# Designing a nanobody against an Lrp/AsnC family regulator

The target is an Lrp/AsnC family transcriptional regulator from Euryarchaeota.

Target sequence: MIAFILCVVQPGTEEDVIEKISNMKNVIEVHELYGEYDMIVKVNVKELGELDILTSSIRRVPGVQMSSTMIKK

Starting nanobody, numbered sequentially rather than by an antibody scheme: DVQLVESGGGLVQPGGSLRLSCAASGFTFSSYSMGWFRQAPGKEREFIGAIDTSGDDSFYAVSEWGRFTISRDNSKNTLYLQMNSLRPEDTAVYYCAAVRRRFSVSSSEYDYWGQGTLVTVSS

In silico complex, binder last:
């Protein structure tokens, strides 16, 4: 199951946030964005339970202010 | 001129199904990613899902996972939303939208919008 987690990140924390998220289990890619969201995280998880755990872990990273998640079919 | 026209909305009972259509004209439909959004009374416009230009890849908000299916027919310039297991909280005006670049969950990134079609889920 491929999903994308879009993050709003506190200015000045982007590099630290990318490093921490990139090292998380099931994270495939992390990219910076220009626009309403600052970052997109591509993940591969077995099921919604793993996605919930990963999303919660991302939201706890210092500098992550909010997130929005979508699932690829 | 560009037009997106949603249809298929109406009154449906909880647990029911409904298929929405979005007819496109005035632009090269196959060059655009398409999205579905909805807005319930007193709430902000909410991303439902999106589909790429070819229709090979579709993406869904987690809250709608497993109940809704997005498809497109580029030969008919039409976007579809199949909604199953409908609930009263699905009551909203449903909008289709088009974007030339990669789709987004953010409504501000979309170039063209339909006028919306009302879906009411009530017994």
């Amino acid at each position: 199951m491929i999903a994308f987690i879009l993050c709003v990140v506190q200015p000045g924390t982007e590099e630290d946030v990318i490093e921490k998220i990139s090292n998380m289990k099931n994270v495939i890619e992390v990219h910076e964005l220009y626009g309403e969201y600052d970052m997109i995280v591509k993940v591969n998880v077995k099921e919604l339970g793993e996605l919930d755990i990963l999303t919660s872990s991302i939201r706890r990273v210092p500098g992550v202010q909010m997130s929005s998640t979508m699932i690829k079919k | 001129d560009v037009q997106l026209v949603e249809s298929g909305g109406g009154l449906v009972q909880p647990g029911g199904s409904l298929r929405l259509s979005c007819a496109a004209s005035g632009f090269t439909f196959s060059s655009y990613s398409m999205g579905w959004f909805r807005q319930a009374p007193g709430k902000e416009r909410e991303f439902i899902g999106a589909i790429d230009t070819s229709g090979d890849d579709s993406f869904y908000a987690v809250s709608e996972w497993g109940r809704f299916t997005i498809s497109r027919d580029n030969s008919k310039n039409t976007l579809y939303l199949q909604m199953n297991s409908l609930r009263p909280e699905d009551t909203a005006v449903y909008y289709c939208a088009a974007v030339r670049r990669r789709f987004s969950v953010s409504s501000s990134e979309y170039d063209y919008w339909g006028q919306g079609t009302l879906v009411t889920v009530s017994s």

All structures and binding effects described here are computed predictions, not measurements.

## Trial 1: V105L and S108R

Both changes lie in the binder's CDR3, and the starting design has no reliable docked position from which to read contacts. Do they reduce predicted binding?

No, they increase it, and this variant becomes the working design. Leu105 rests against target Leu6, Ser68 and Met70, while Arg108 forms a salt bridge with target Glu36. Added nonpolar surface, charge pairing or both may be responsible.

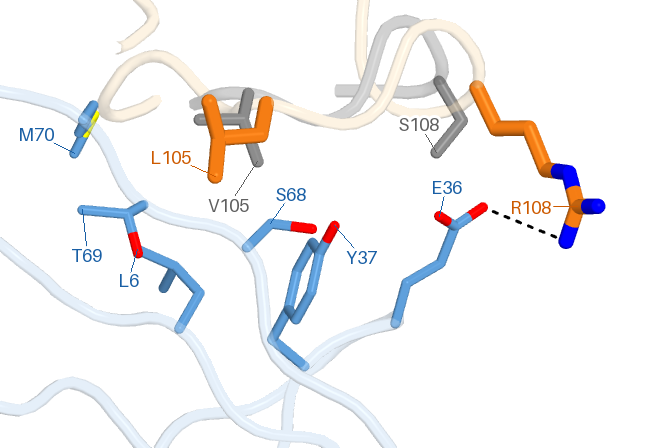
V105L and S108R beside target Leu6, Glu36, Tyr37 and Met70, with old side chains gray, new ones orange and target residues blue. Each close-up shows one of several predicted models, with close polar atoms joined by dashes; the text follows the consensus of the predictions, so the two can differ.

## Trial 2: F103M and E109H

In CDR3, Phe103 lies against target Met70, and Glu109 sits near the similarly charged target Glu36. Is the F103M, E109H version predicted to be a better binder than the working design?

No, it is predicted to be far poorer, with no convincing placement on the target. Removing an apparent charge repulsion is not enough to make this pair useful, and either change could be at fault.

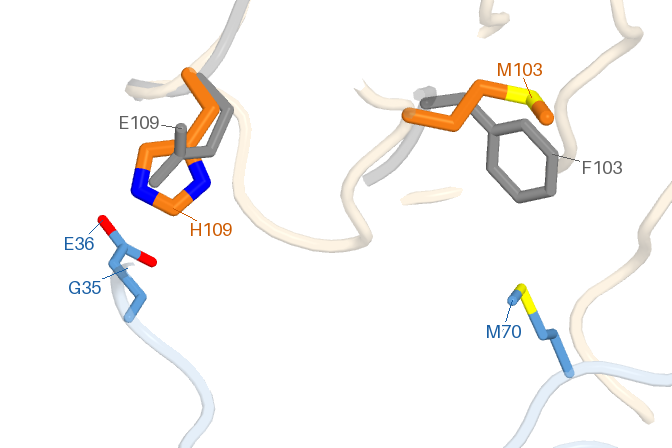
F103M and E109H overlaid on the earlier pose, near target Gly35, Glu36 and Met70.

## Trial 3: D57E and S58W

In CDR2, Asp57 forms a salt bridge with target Lys72, and Ser58 shares a backbone hydrogen bond with target Lys73. Does the D57E, S58W variant lose or gain predicted affinity?

It loses a great deal of predicted affinity and no longer docks reliably. Glutamate's extra length might misplace the charge, or tryptophan might crowd the backbone pairing.

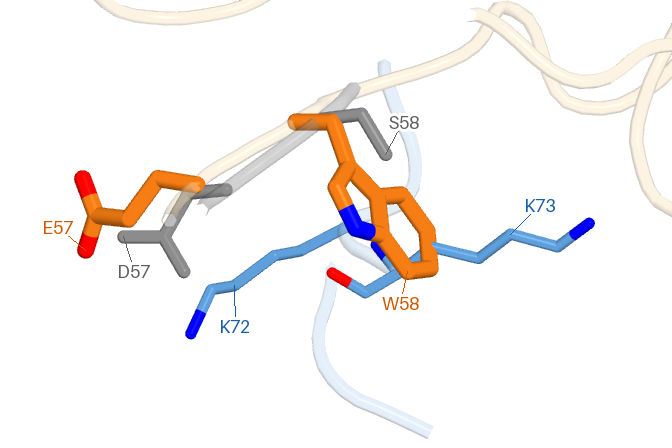
D57E and S58W superimposed on the earlier pose, with target Lys72 and Lys73.

## Trial 4: E109K

This change reverses the charge of binder Glu109, close to target Glu36. Is weaker binding predicted for E109K than for the working design?

Yes, much weaker binding is predicted, and no dependable complex emerges. Simple charge pairing would favor lysine, so the contacts do not explain this result.

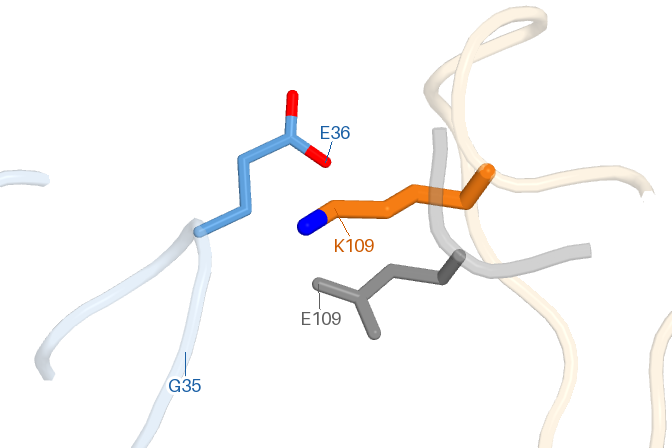
E109K with target Gly35 and Glu36.

## Trial 5: F103I

The ring of binder Phe103 leans on target Met70. Would F103I leave the nanobody's modelled binding any different?

Yes, it is modelled to bind more strongly, and the change is kept. Ile103 only grazes Met70, while binder Leu105 gains contact with target Thr69. A smaller, branched side chain may let the loop settle more comfortably.

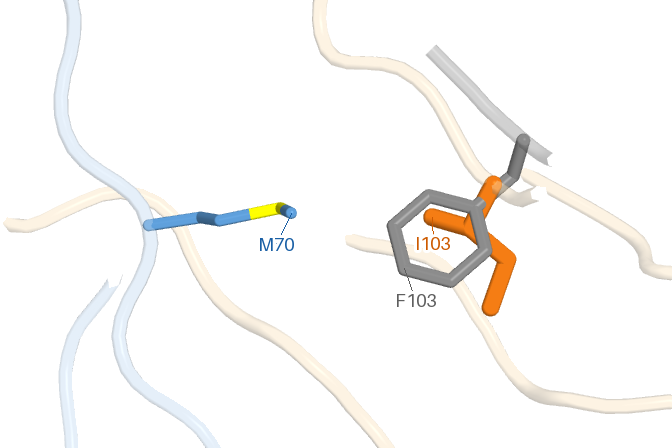
F103I next to target Met70.

## Trial 6: I103M

Binder Ile103 makes only light contact with target Met70. Where does the I103M variant stand relative to the working design?

It falls far behind in predicted binding, and its placement is uncertain. Methionine is also nonpolar but is unbranched and flexible, which suggests that shape matters here.

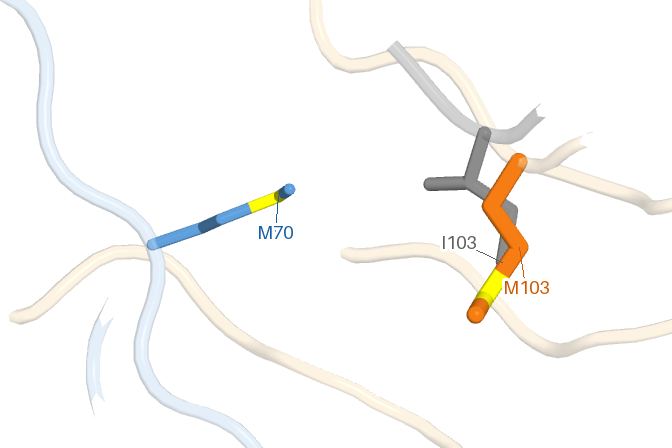
I103M laid over the earlier pose, beside target Met70.

## Trial 7: F59E

Phe59 in CDR2 nestles against target Phe4, Met70 and Lys72. Does F59E reduce predicted binding?

Yes, predicted binding drops sharply, leaving no trustworthy pose. Although glutamate could pair with the lysine, it probably cannot replace an aromatic ring on this largely nonpolar patch.

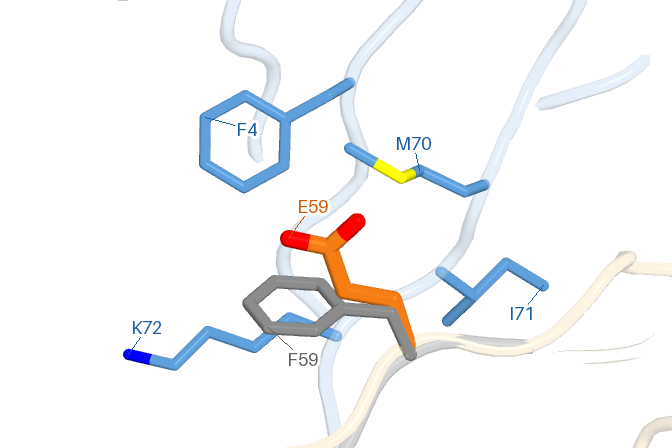
F59E overlaid on the earlier pose, with target Phe4, Met70, Ile71 and Lys72.

## Trial 8: I103F and S104A

In CDR3, Ile103 brushes target Met70, while Ser104 has no lasting target contact. Is the I103F, S104A version computed to be a better binder?

No, it is computed to be much poorer and lacks a reliable pose. The design from trial 1 docks with Phe103 and differs from this one only at position 104, which implicates alanine. Serine may help shape the loop.

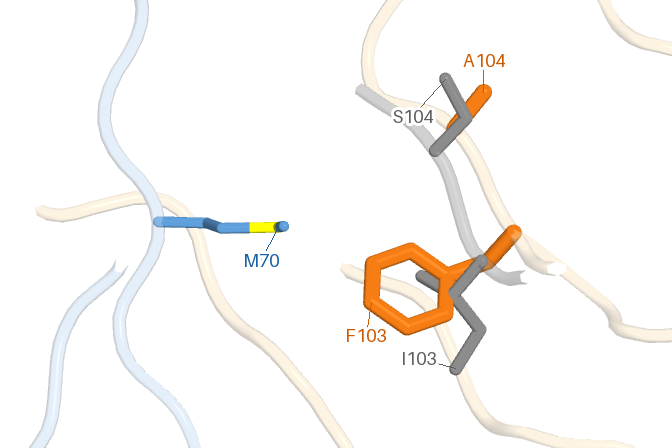
I103F and S104A near target Met70.

## Trial 9: L105H

Binder Leu105 lies against target Leu6, Ser68, Thr69 and Met70. Does L105H bring a loss or a gain in modelled affinity?

It brings a large predicted loss, with no well-defined complex. Histidine's rigid ring may fit poorly in a space that accepts leucine.

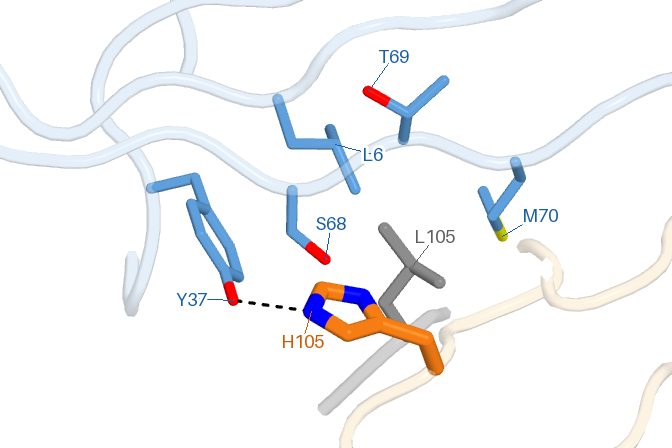
L105H among target Leu6, Tyr37, Ser68, Thr69 and Met70.

## Trial 10: D52S

Asp52 in CDR2 makes no consistent contact with the target. Is the D52S variant predicted to bind less well?

No, comparable binding is expected, and the working design keeps Asp52. Serine makes no regular contact either, so the charge here seems to matter little.

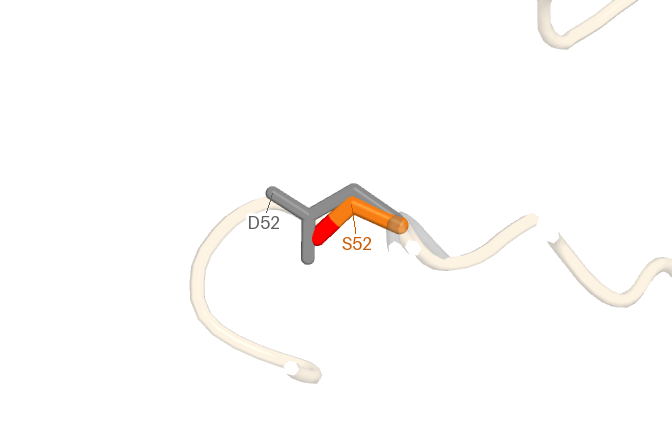
D52S, with no target residue near enough to be drawn.

## Trial 11: F59Y, L105V and R108S

Binder Phe59 contacts target Phe4, Met70 and Lys72. In CDR3, Leu105 touches target Leu6 and Ser68 through Met70, and Arg108 pairs with target Glu36. Would F59Y, with the reversions L105V and R108S, alter computed binding?

Yes, stronger binding is predicted, and all three enter the working design. Tyr59 keeps the same neighbors, Val105 touches target Leu6, Tyr37 and Met70, and Ser108 hydrogen-bonds to Glu36. Binder Ser106 also gains packing against Glu36 and Tyr37. The smaller side chains may let CDR3 sit closer, or the tyrosine may help, but no single change can take the credit.

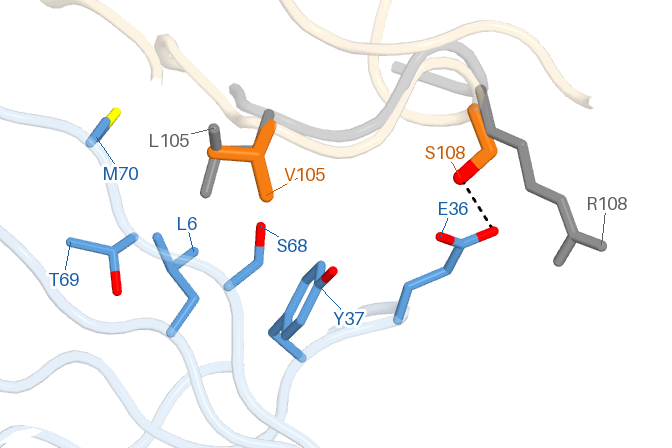
L105V and R108S with target Leu6, Glu36, Tyr37 and Met70.

## Trial 12: I103R, S106D and S108R

Binder Ile103 now rests on target Met70. Binder Ser106 and Ser108 both hydrogen-bond to target Glu36, and Ser106 also touches target Tyr37. Where do these changes place the variant relative to the working design?

They put it far behind in predicted binding, without a credible docked position. Asp106 might repel Glu36, and Arg103 puts charge at a nonpolar contact. Arg108 is tolerated in earlier designs, so it is a less likely cause.

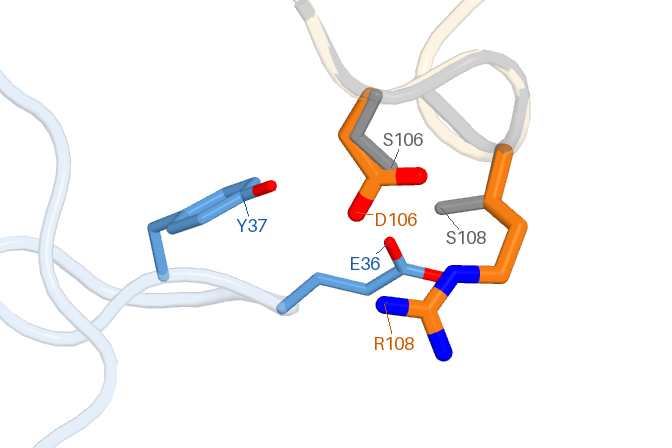
S106D and S108R superimposed on the earlier pose, by target Glu36 and Tyr37.

## Trial 13: D57Q

Binder Asp57 holds the salt bridge to target Lys72. Is D57Q expected to weaken binding?

Yes, it greatly weakens predicted binding, and the docking becomes uncertain. Neutral glutamine cannot form a salt bridge. It is also longer, like the glutamate in trial 3, so both charge and reach may matter.

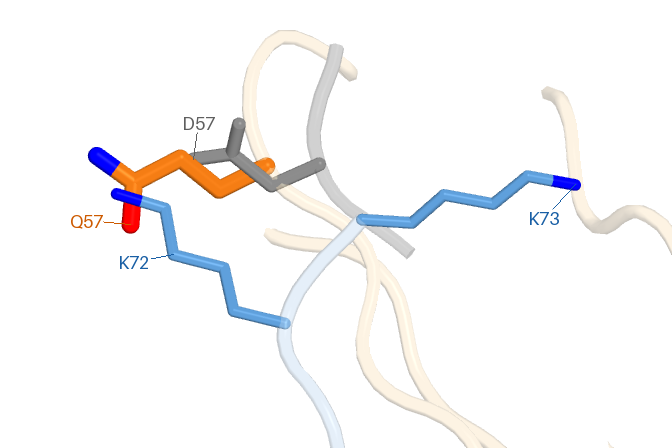
D57Q beside target Lys72 and Lys73.

## Trial 14: S58Y

Binder Ser58 pairs its backbone with that of target Lys73. Is S58Y predicted to make a better binder than the working design?

No, it makes a far poorer one in the prediction, with no settled pose. A backbone bond needs no particular side chain, but a bulky ring may hinder the chains' approach, as tryptophan might in trial 3.

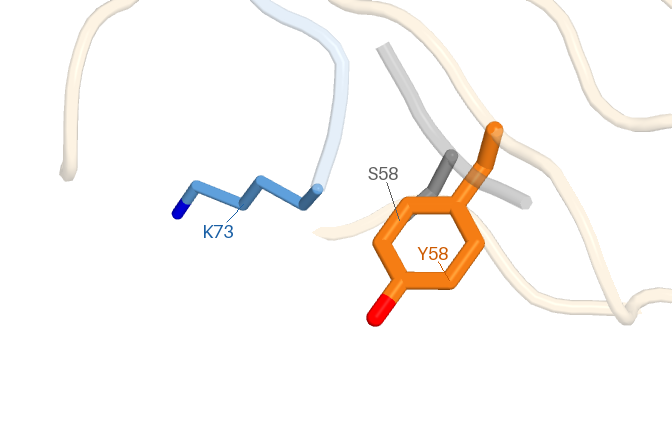
S58Y next to target Lys73.

## Trial 15: S104L

Ser104 in CDR3 has no persistent contact with the target. Does the S104L variant lose or gain computed affinity?

It loses predicted affinity. Leucine finds no stable contact either, and binder Ser106 loses its packing against target Glu36 and Tyr37. Together with trial 8, this suggests that Ser104 helps position its neighbors.

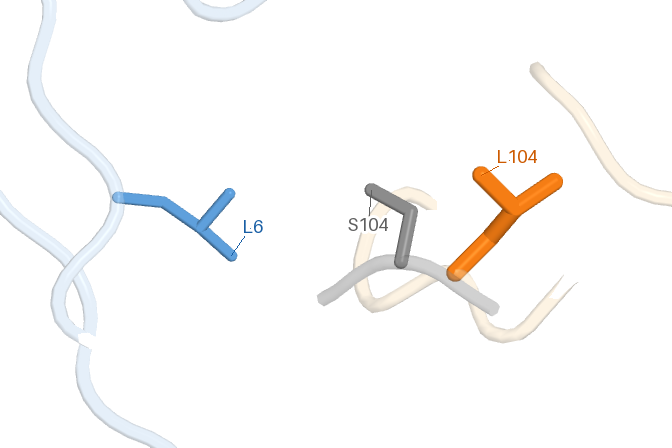
S104L near target Leu6.

## Trial 16: I103W

Binder Ile103 sits against target Met70. Would the I103W variant be predicted to bind less well?

Yes, far weaker binding is predicted, and no clear binding mode remains. Tryptophan is probably too large, in keeping with isoleucine's advantage over phenylalanine.

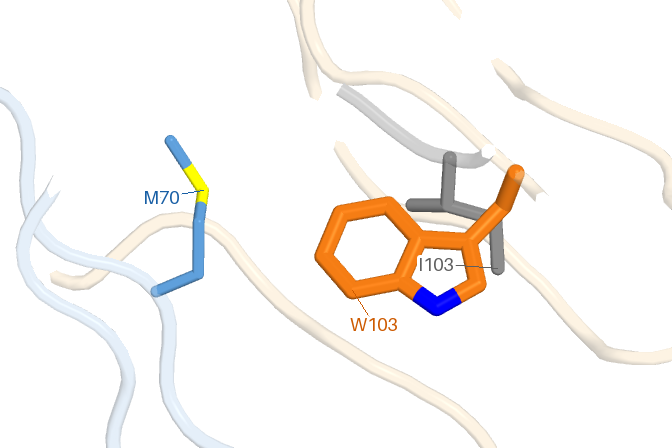
I103W beside target Met70.

## Trial 17: V105T

Binder Val105 contacts target Leu6, Tyr37 and Met70. Would V105T, which swaps a methyl group for a hydroxyl, make any difference to modelled binding?

Yes, much stronger binding is predicted, and this becomes the working design. Thr105 still touches Leu6 and Met70 and now hydrogen-bonds to target Tyr37 and Ser68. Binder Arg102 gains contact with target Leu33. Binder Glu109 meets target Glu36 and bonds to its backbone, while binder Ser106 loses its hydrogen bond to that residue. Threonine likely suits this partly polar site by keeping valine's shape while satisfying nearby polar groups.

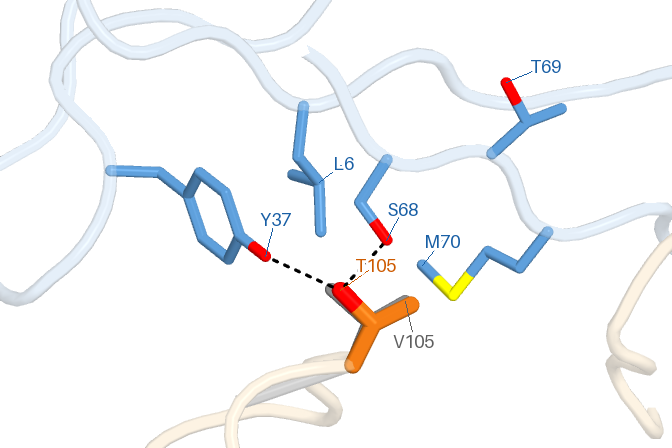
V105T among target Leu6, Tyr37, Ser68, Thr69 and Met70.

## Trial 18: D56Y, S58R and E109Y

In CDR2, Asp56 skims target Lys73 and Ser58 bonds to its backbone. In CDR3, Glu109 bonds to the backbone of target Glu36. Where does this triple variant stand against the working design?

It stands far behind in predicted binding. Tyr56 and Arg58 preserve the Lys73 contacts, but Tyr109 bonds to the backbone of target Tyr34, and binder Arg101 and Arg102 lose their own bonds there. Binder Ser106 trades packing against Glu36 for a hydrogen bond. Disruption of this CDR3 network is a plausible cause, though the CDR2 changes may contribute.

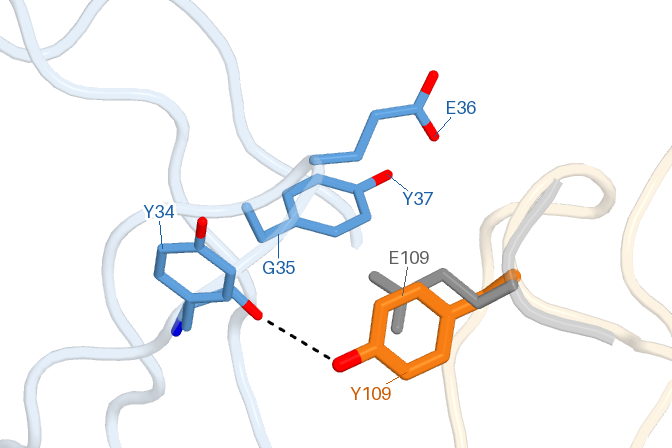
E109Y with target Tyr34, Gly35, Glu36 and Tyr37.

## What this target wants from a binder

The best design comes from trial 17. It differs from the start by F59Y, F103I and V105T, has a confidently modelled interface, and is predicted to bind far better.

Final sequence: DVQLVESGGGLVQPGGSLRLSCAASGFTFSSYSMGWFRQAPGKEREFIGAIDTSGDDSYYAVSEWGRFTISRDNSKNTLYLQMNSLRPEDTAVYYCAAVRRRISTSSSEYDYWGQGTLVTVSS

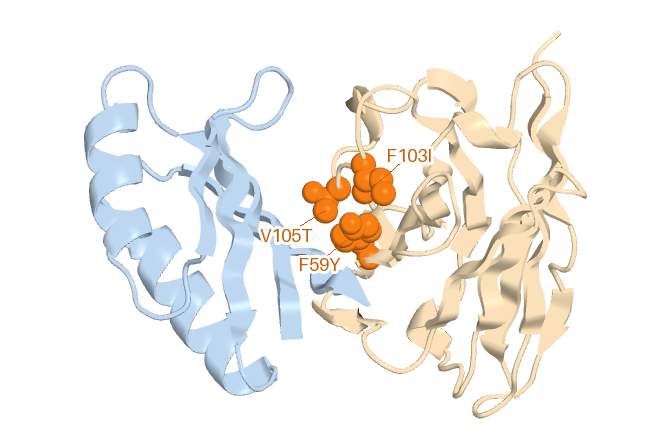
The whole final complex, with the target pale blue, the binder pale orange and side chains that differ from the start as orange spheres.

The predictions favor a binder that follows the target strand from Ser68 to Lys73. Binder Ser58 and Tyr60 make backbone bonds to it, while framework residues Phe47, Val62 and Trp65, never varied here, add packing. In CDR2, the preference is for a short acid at 57 facing target Lys72, a small residue at 58, and an aromatic ring at 59 over target Phe4 and Met70.

In CDR3, the predictions favor compact, branched isoleucine at 103, serine at 104 and especially threonine at 105, which combines packing with hydrogen bonding. Binder Arg101, Arg102, Ser106, Ser108 and Glu109 engage the target loop from Leu33 to Tyr37. The predictions argue against bulky rings at binder positions 58 and 103, methionine at 103, histidine at 105, an acid at 59, neutralizing Asp57, and reversing the charge of Glu109 merely because a target acid lies nearby.